# Reading a nanobody interface on a Dabb family protein

The target is a Dabb family protein from Saccharopolyspora, or possibly one domain of it. The site is a helical surface running from glutamine to histidine, with arginines and alanines in between. The binder is a 126-residue nanobody.

Target sequence: MKHRVHPQDGEVLMTLQHVVAFRFGNEPTDDQLAEMRAGIESLTTIGEARTIRFGPDLTGQRTRGYSHLLLMEFDDEQSLQRYQRDPVHQRFAAWIAAHDVTLLVFDYHLDDRTIIWPKD

Starting nanobody: QVQLVESGGGLVQAGDSLRLSCAASGRFLSDVVVAWFRQAPGKEREFVAAIFWEDGSAYYADSVRGRFTISKDNAKNTVNLRMNSLKSEDTAIYYCAAFDLSKGFYGLGPDDMQYWGQGTQVTVSS

Predicted structure:
Amino acid sequence: MKHRVHPQDGEVLMTLQHVVAFRFGNEPTDDQLAEMRAGIESLTTIGEARTIRFGPDLTGQRTRGYSHLLLMEFDDEQSLQRYQRDPVHQRFAAWIAAHDVTLLVFDYHLDDRTIIWPKD
Amino acid sequence: QVQLVESGGGLVQAGDSLRLSCAASGRFLSDVVVAWFRQAPGKEREFVAAIFWEDGSAYYADSVRGRFTISKDNAKNTVNLRMNSLKSEDTAIYYCAAFDLSKGFYGLGPDDMQYWGQGTQVTVSS
């Protein structure tokens, strides 16, 4: 079982952070947002991601039209690739394409060099 | 490199059927996604349908679901789009596009496509 804490003198497990922002071509309906959330929830069945966090932007400030953010955490690039090839993910990607949604995607490693801990 | 060549476009009347074909030339693509996009005058290019070559899974935009069918022919190395019950709204240039799945899969949008055909015109008159 993996446990994520703010370590004082422990190690943070190296992971890959998969960050996706969503921009709709037209204002989404409530039904489309519910479908999107259901699609995001279905990604949990693939079993590769350690965490999945998804939600709307709070303020609308400096978003360049992106309205929703998905953050996923994987063990490594191979785990991300298995997730991406899974039929469940393919189905979600098709939904994205069918609804004129633009993606912005970042992938980066979370390790000791990328974590900036606040001082007490 | 891979070249994609569309064929089968033309002028038809509303209610008619058409079949578009997309042939890949050059080296064979074994782990690819092939998609059709269309662009009507004054509009942005929009997704129509996609097929995953390996398992034949197919996906459609809502505006064409139930009317259009995407399929593959392994022997000919082609992908076809059968368009039934055509409407004037289907008038557009239809583009075949593809990308190699082996380096990861992020989506089925225009920005995800590595190869594009030059397009074939479909015009549906009332």

All structures and binding effects here are computed, and however believable, none has been measured. Numbering runs sequentially along each chain and follows no antibody scheme. Changes are always in the binder, and each design is built on and compared with the reference, the best design so far.

## CDR3 and its neighbour in CDR2

What does Y106P+L108V do to the starting nanobody?

Binder Y106 packs on target H18 and V105 and hydrogen-bonds to target D107, while L108 rests on target A94. The pair is predicted to be damaging. No reliable binding pose emerges. Losing the tyrosine's contacts may matter here, but the two changes cannot be separated.

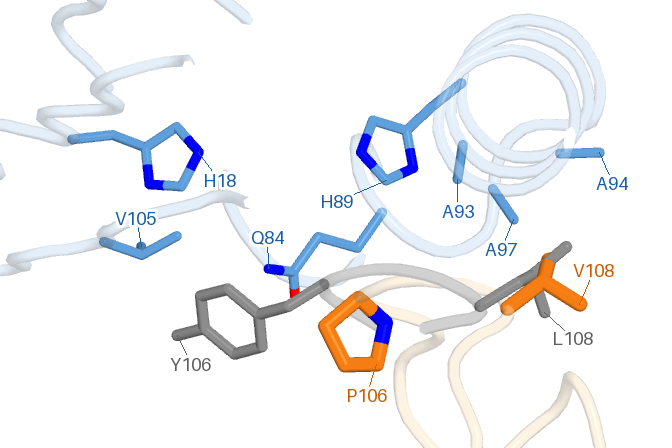
Y106P+L108V near target H18, Q84, A94 and V105, with old side chains gray, new ones orange and target residues blue. Only one of the repeated predictions is pictured each time, with dashes for its possible hydrogen bonds; the description keeps to bonds found in a majority of the models.

How does Y59N+L108W fare?

Y59, in CDR2, lies across target Q90, R91 and A94, and L108 also meets A94. The prediction is a damaging effect, with no dependable placement of the binder. Asparagine offers less packing surface than tyrosine, and tryptophan may crowd the helix, so either could be responsible.

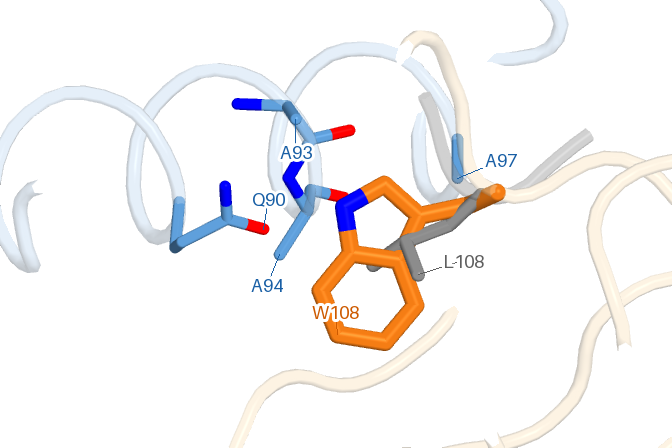
L108W beside target Q90, A93, A94 and A97.

What follows from F105G+L108V?

F105 packs on target Q84, H89, Q90 and A93, and its backbone hydrogen-bonds to Q84. L108 touches A94. This combination is predicted to be advantageous and becomes the reference.

The backbone of G105 now bonds to Q90, and V108 covers both A93 and A94. In CDR2, F52 gains contact with target R91 and A94, and Y59 with W95. Smaller CDR3 side chains may let the binder settle differently on the helix, though neither change earns the credit alone.

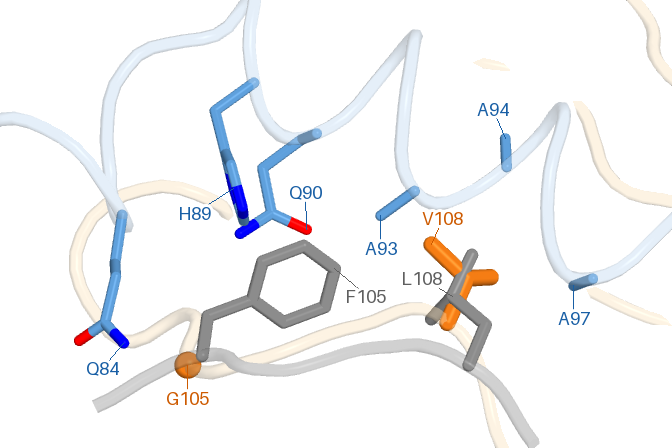
F105G+L108V among target Q84, H89, Q90, A93, A94 and A97.

What happens with G105V?

G105 contributes a backbone hydrogen bond to target Q90. Valine is predicted to be severely damaging. It only grazes Q84, H89 and Q90, the bond disappears, and binder Y59 and F99 lose their packing on W95 and Q90, respectively. A branched side chain probably disfavors the loop shape that glycine allows.

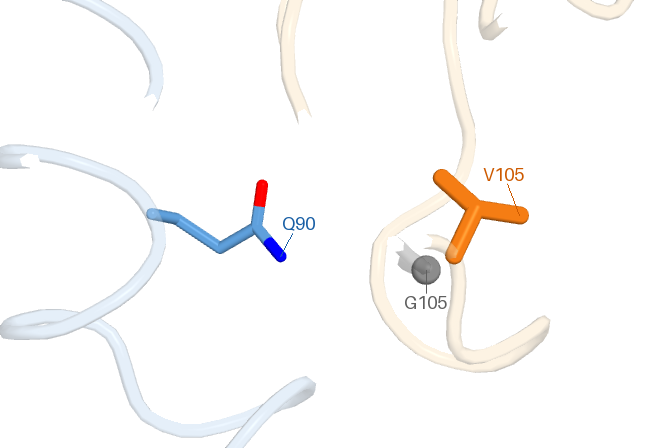
G105V next to target Q90.

## CDR2 and CDR3 around target Q90 and R91

What is the effect of F52G+F99L?

Binder F52 spans target Q90, R91 and A94, and binder F99 packs on Q90. Together the changes are predicted to be highly damaging, and the complex has no credible pose. Glycine removes an entire ring from the helix face, a likely cost, although leucine is not tested separately.

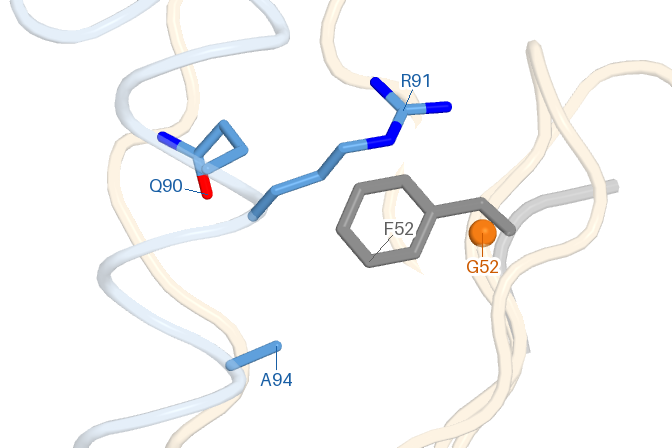
F52G, overlaid on the reference pose, with target Q90, R91 and A94.

How about F52L+G107N?

F52 covers the same three target residues, whereas binder G107 only skims Q90 and A93. A strongly damaging effect is predicted, again without a trustworthy pose. Leucine is hydrophobic but lacks the ring's flat face, and asparagine may strain the loop at a former glycine.

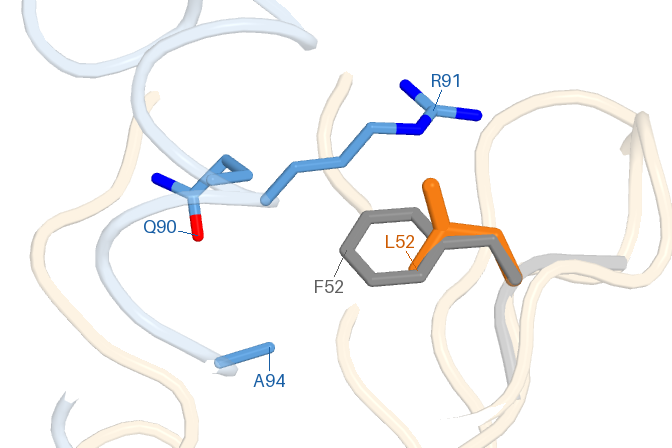
F52L, overlaid on the reference pose, with target Q90, R91 and A94.

Where does F52M+G104A lead?

Along with F52 on the helix, this alters G104, which has marginal contact with target R85 and Q90. The design is predicted to be severely damaging, and its docking is uncertain. Flexible methionine may be a poor substitute for a rigid ring, or alanine may restrict CDR3.

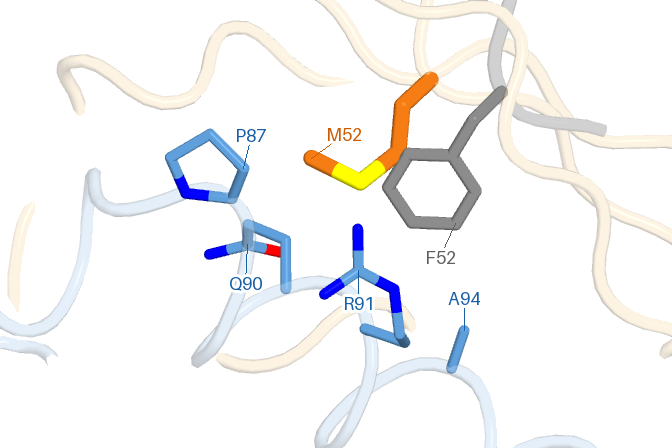
F52M near target P87, Q90, R91 and A94.

What does D55E+G104D bring?

Binder D55 forms a salt bridge with target R91, and G104 sits at the edge of R85 and Q90. The predicted result is very damaging, with no settled pose. Glutamate keeps the charge and aspartate might seem to suit R85, so side-chain length or backbone geometry may be the obstacle.

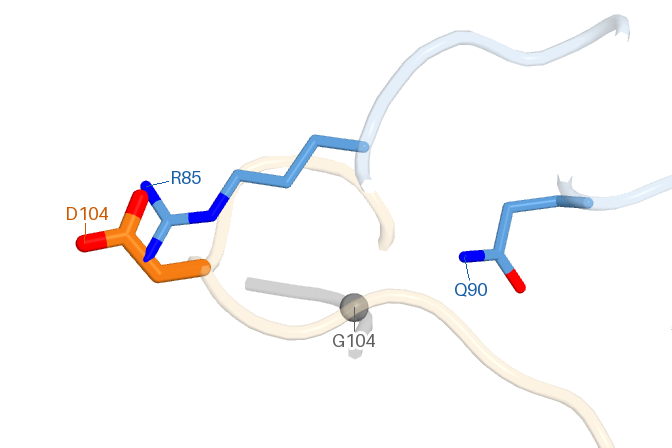
G104D, overlaid on the reference pose, beside target R85 and Q90.

What does F52W do by itself?

The phenylalanine lies against target Q90, R91 and A94. Tryptophan is predicted to be severely damaging and yields no reliable pose. This single change shows that being aromatic is not enough. The position probably needs phenylalanine's size and shape, which also fits the three earlier replacements.

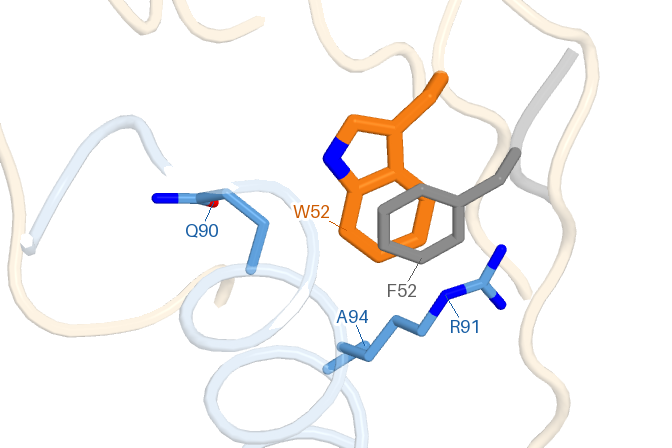
F52W with target Q90, R91 and A94.

How does F99L+Y106H compare?

In the reference, binder F99 packs on target Q90 and Y106 on Q84. The pair is predicted to be tolerated, with essentially no difference, and the reference stays. Leucine only brushes Q90, and histidine brushes Q84 and Q90. Neither original ring seems essential, which points toward F52G as the main problem in F52G+F99L.

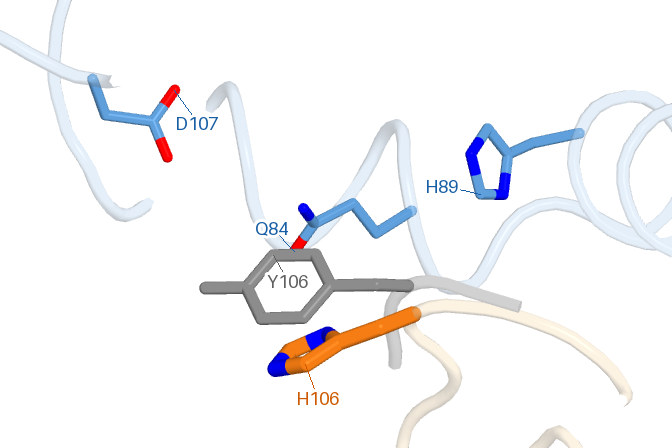
Y106H near target Q84, H89 and D107.

## The helix from target R85 to A98

What comes of Y59G?

Binder Y59 packs on target R91, A94 and W95. Removing its side chain is predicted to be highly damaging, and no convincing pose remains. The ring probably supplies much of the packing along this stretch, though glycine may also loosen the binder's backbone.

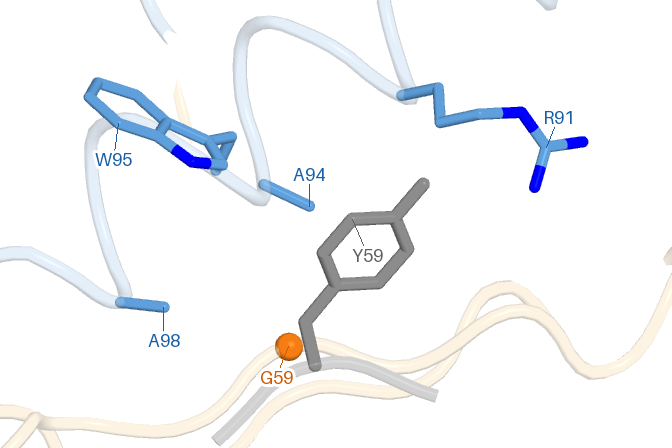
Y59G facing target R91, A94, W95 and A98.

What is expected of D55R+L101I?

D55 pairs with target R91, and binder L101 packs on Q90. These changes are predicted to be strongly damaging, leaving the binder's position unresolved. Arginine would put a positive charge opposite R91, making repulsion a plausible cause, but isoleucine's different branching could contribute.

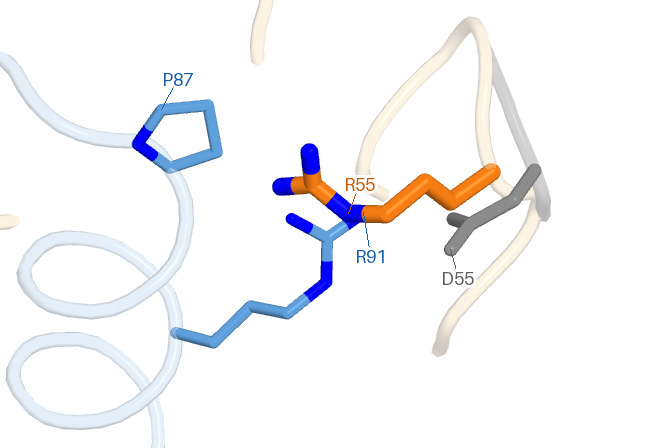
D55R, overlaid on the reference pose, near target P87 and R91.

How does the interface respond to F99Y+L101D?

Binder F99 and L101 both pack on target Q90. The outcome is predicted to be severely damaging. Y99 makes a hydrogen bond to Q90, but D101 leaves Q90 and scarcely reaches R85. Losing leucine's packing, or placing a poorly paired charge at the interface, may outweigh the new bond.

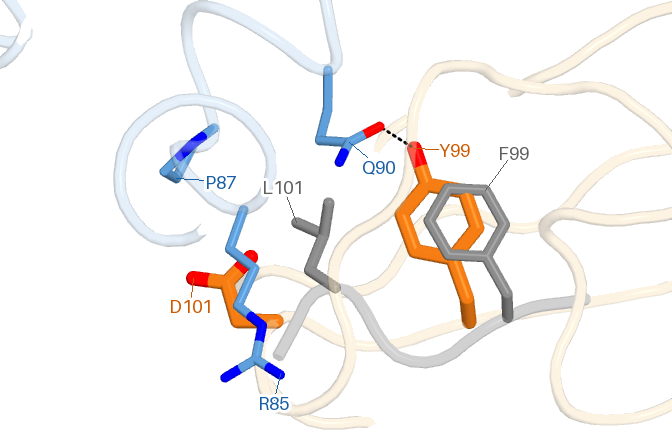
F99Y+L101D beside target R85, P87 and Q90.

What about Y59I+V108L?

Y59 covers target R91, A94 and W95, while V108 covers A93 and A94. The pair is predicted to be damaging. I59 contacts A94, W95 and A98 but misses R91, and L108 keeps only A94.

Binder S57 gains a hydrogen bond to R91, yet F52 loses A94 and Y106 loses Q84. The two changes together appear to disturb the fit along the helix.

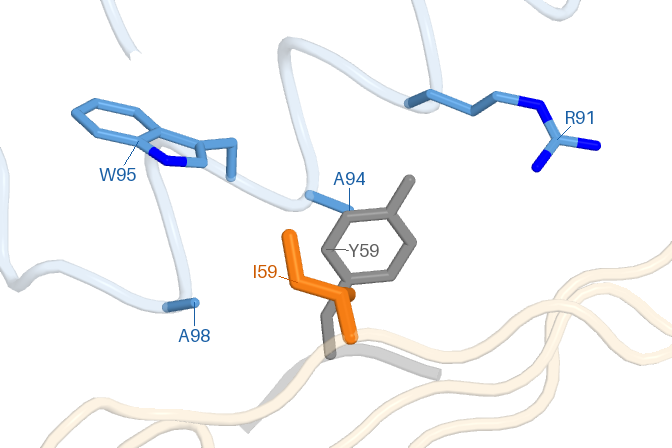
Y59I against target R91, A94, W95 and A98.

## Loop positions facing target Q84, Q90 and R91

What does S57E+Y106P do?

Binder S57 hardly reaches target R91, and Y106 packs on Q84. This design is predicted to be advantageous and becomes the reference. E57 packs against R91 and forms a salt bridge with it, while P106 lightly touches Q84, H89 and A93.

A second acid beside the arginine is a likely benefit, though it is not isolated. Y106P also appeared in a damaging pair, when the tyrosine had different contacts, so its effect may depend on its surroundings.

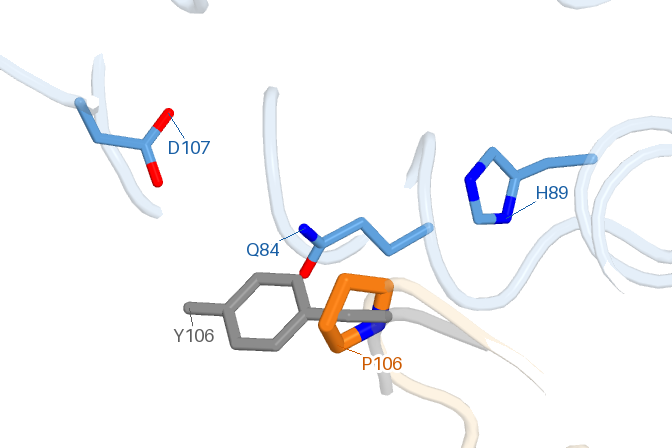
Y106P near target Q84, H89 and D107.

How does G104K fare?

G104 makes only faint contact with target Q84, R85 and Q90. Lysine is predicted to be very damaging. It packs on Q90, so the contacts do not explain the loss. Designs with alanine or aspartate here also did badly, albeit with other changes, suggesting that the loop needs glycine's backbone freedom.

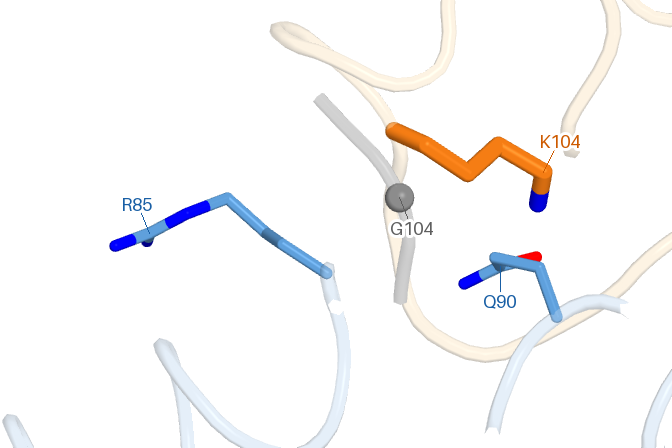
G104K beside target R85 and Q90.

What is the result of F99K?

Binder F99 packs on target Q90. Lysine is predicted to be advantageous, and this design becomes the reference. K99 hydrogen-bonds to Q90. P106 now packs on Q84 and makes a backbone hydrogen bond to Q90, while the one from G105 is lost.

A flexible donor seems to suit the glutamine's amide. Y99 also bonded to Q90 in a damaging pair, so that bond alone is no guarantee, and the loop's adjustment may matter too.

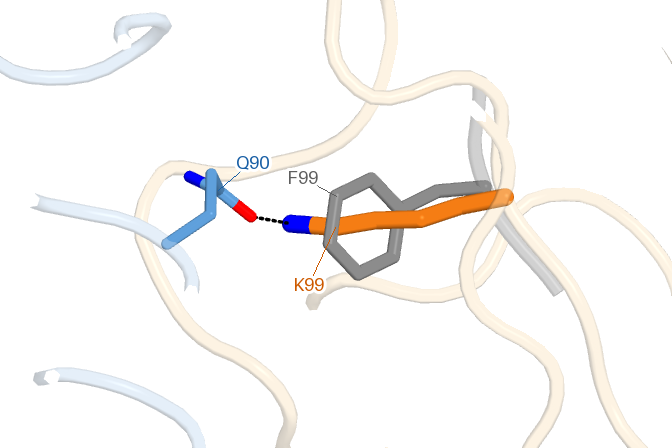
F99K next to target Q90.

## What this target wants from a binder

The best design carries S57E+F99K+F105G+Y106P+L108V. It is predicted to be strongly advantageous relative to the start, and its interface is modelled with confidence.

Final nanobody: QVQLVESGGGLVQAGDSLRLSCAASGRFLSDVVVAWFRQAPGKEREFVAAIFWEDGEAYYADSVRGRFTISKDNAKNTVNLRMNSLKSEDTAIYYCAAKDLSKGGPGVGPDDMQYWGQGTQVTVSS

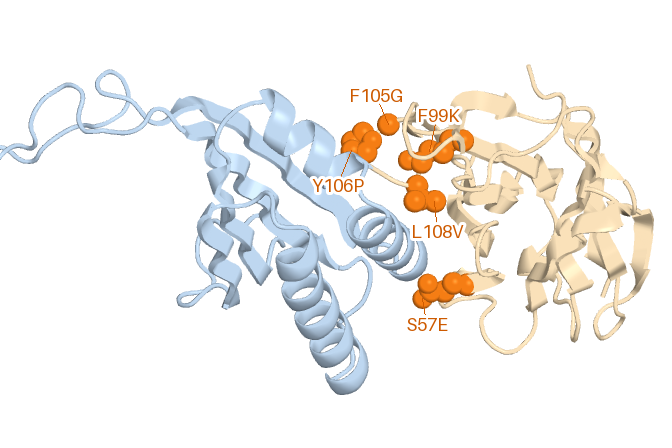
The whole final complex, with the target pale blue, the binder pale orange and side chains that differ from the start as orange spheres.

The predictions favor aromatic packing from CDR2, with phenylalanine at binder position 52 over target Q90, R91 and A94, and tyrosine at 59 over R91, A94 and W95. They also favor negative charge around R91, supplied by binder D55 and E57.

In CDR3, they favor a compact loop around target Q90. Lysine at 99 provides a hydrogen bond, leucine at 101 provides packing, and glycines at 104 and 105 probably permit the loop's shape. Proline fits at 106 in this setting, and valine at 108 suits the small target residues A93 and A94.

Other modelled contacts are untested by any change. Binder F47 packs on target A97 and A98, binder D62 hydrogen-bonds to Q32, A98 and H99, and the backbone of binder S102 bonds to R85.

The clearest things to avoid are enlarging F52, stripping Y59, and putting lysine at 104 or valine at 105. Paired changes also argue against shrinking F52, replacing D55 or L101, and adding bulk at 107 or 108. An extra contact is not enough if the loops lose their predicted fit to the helix.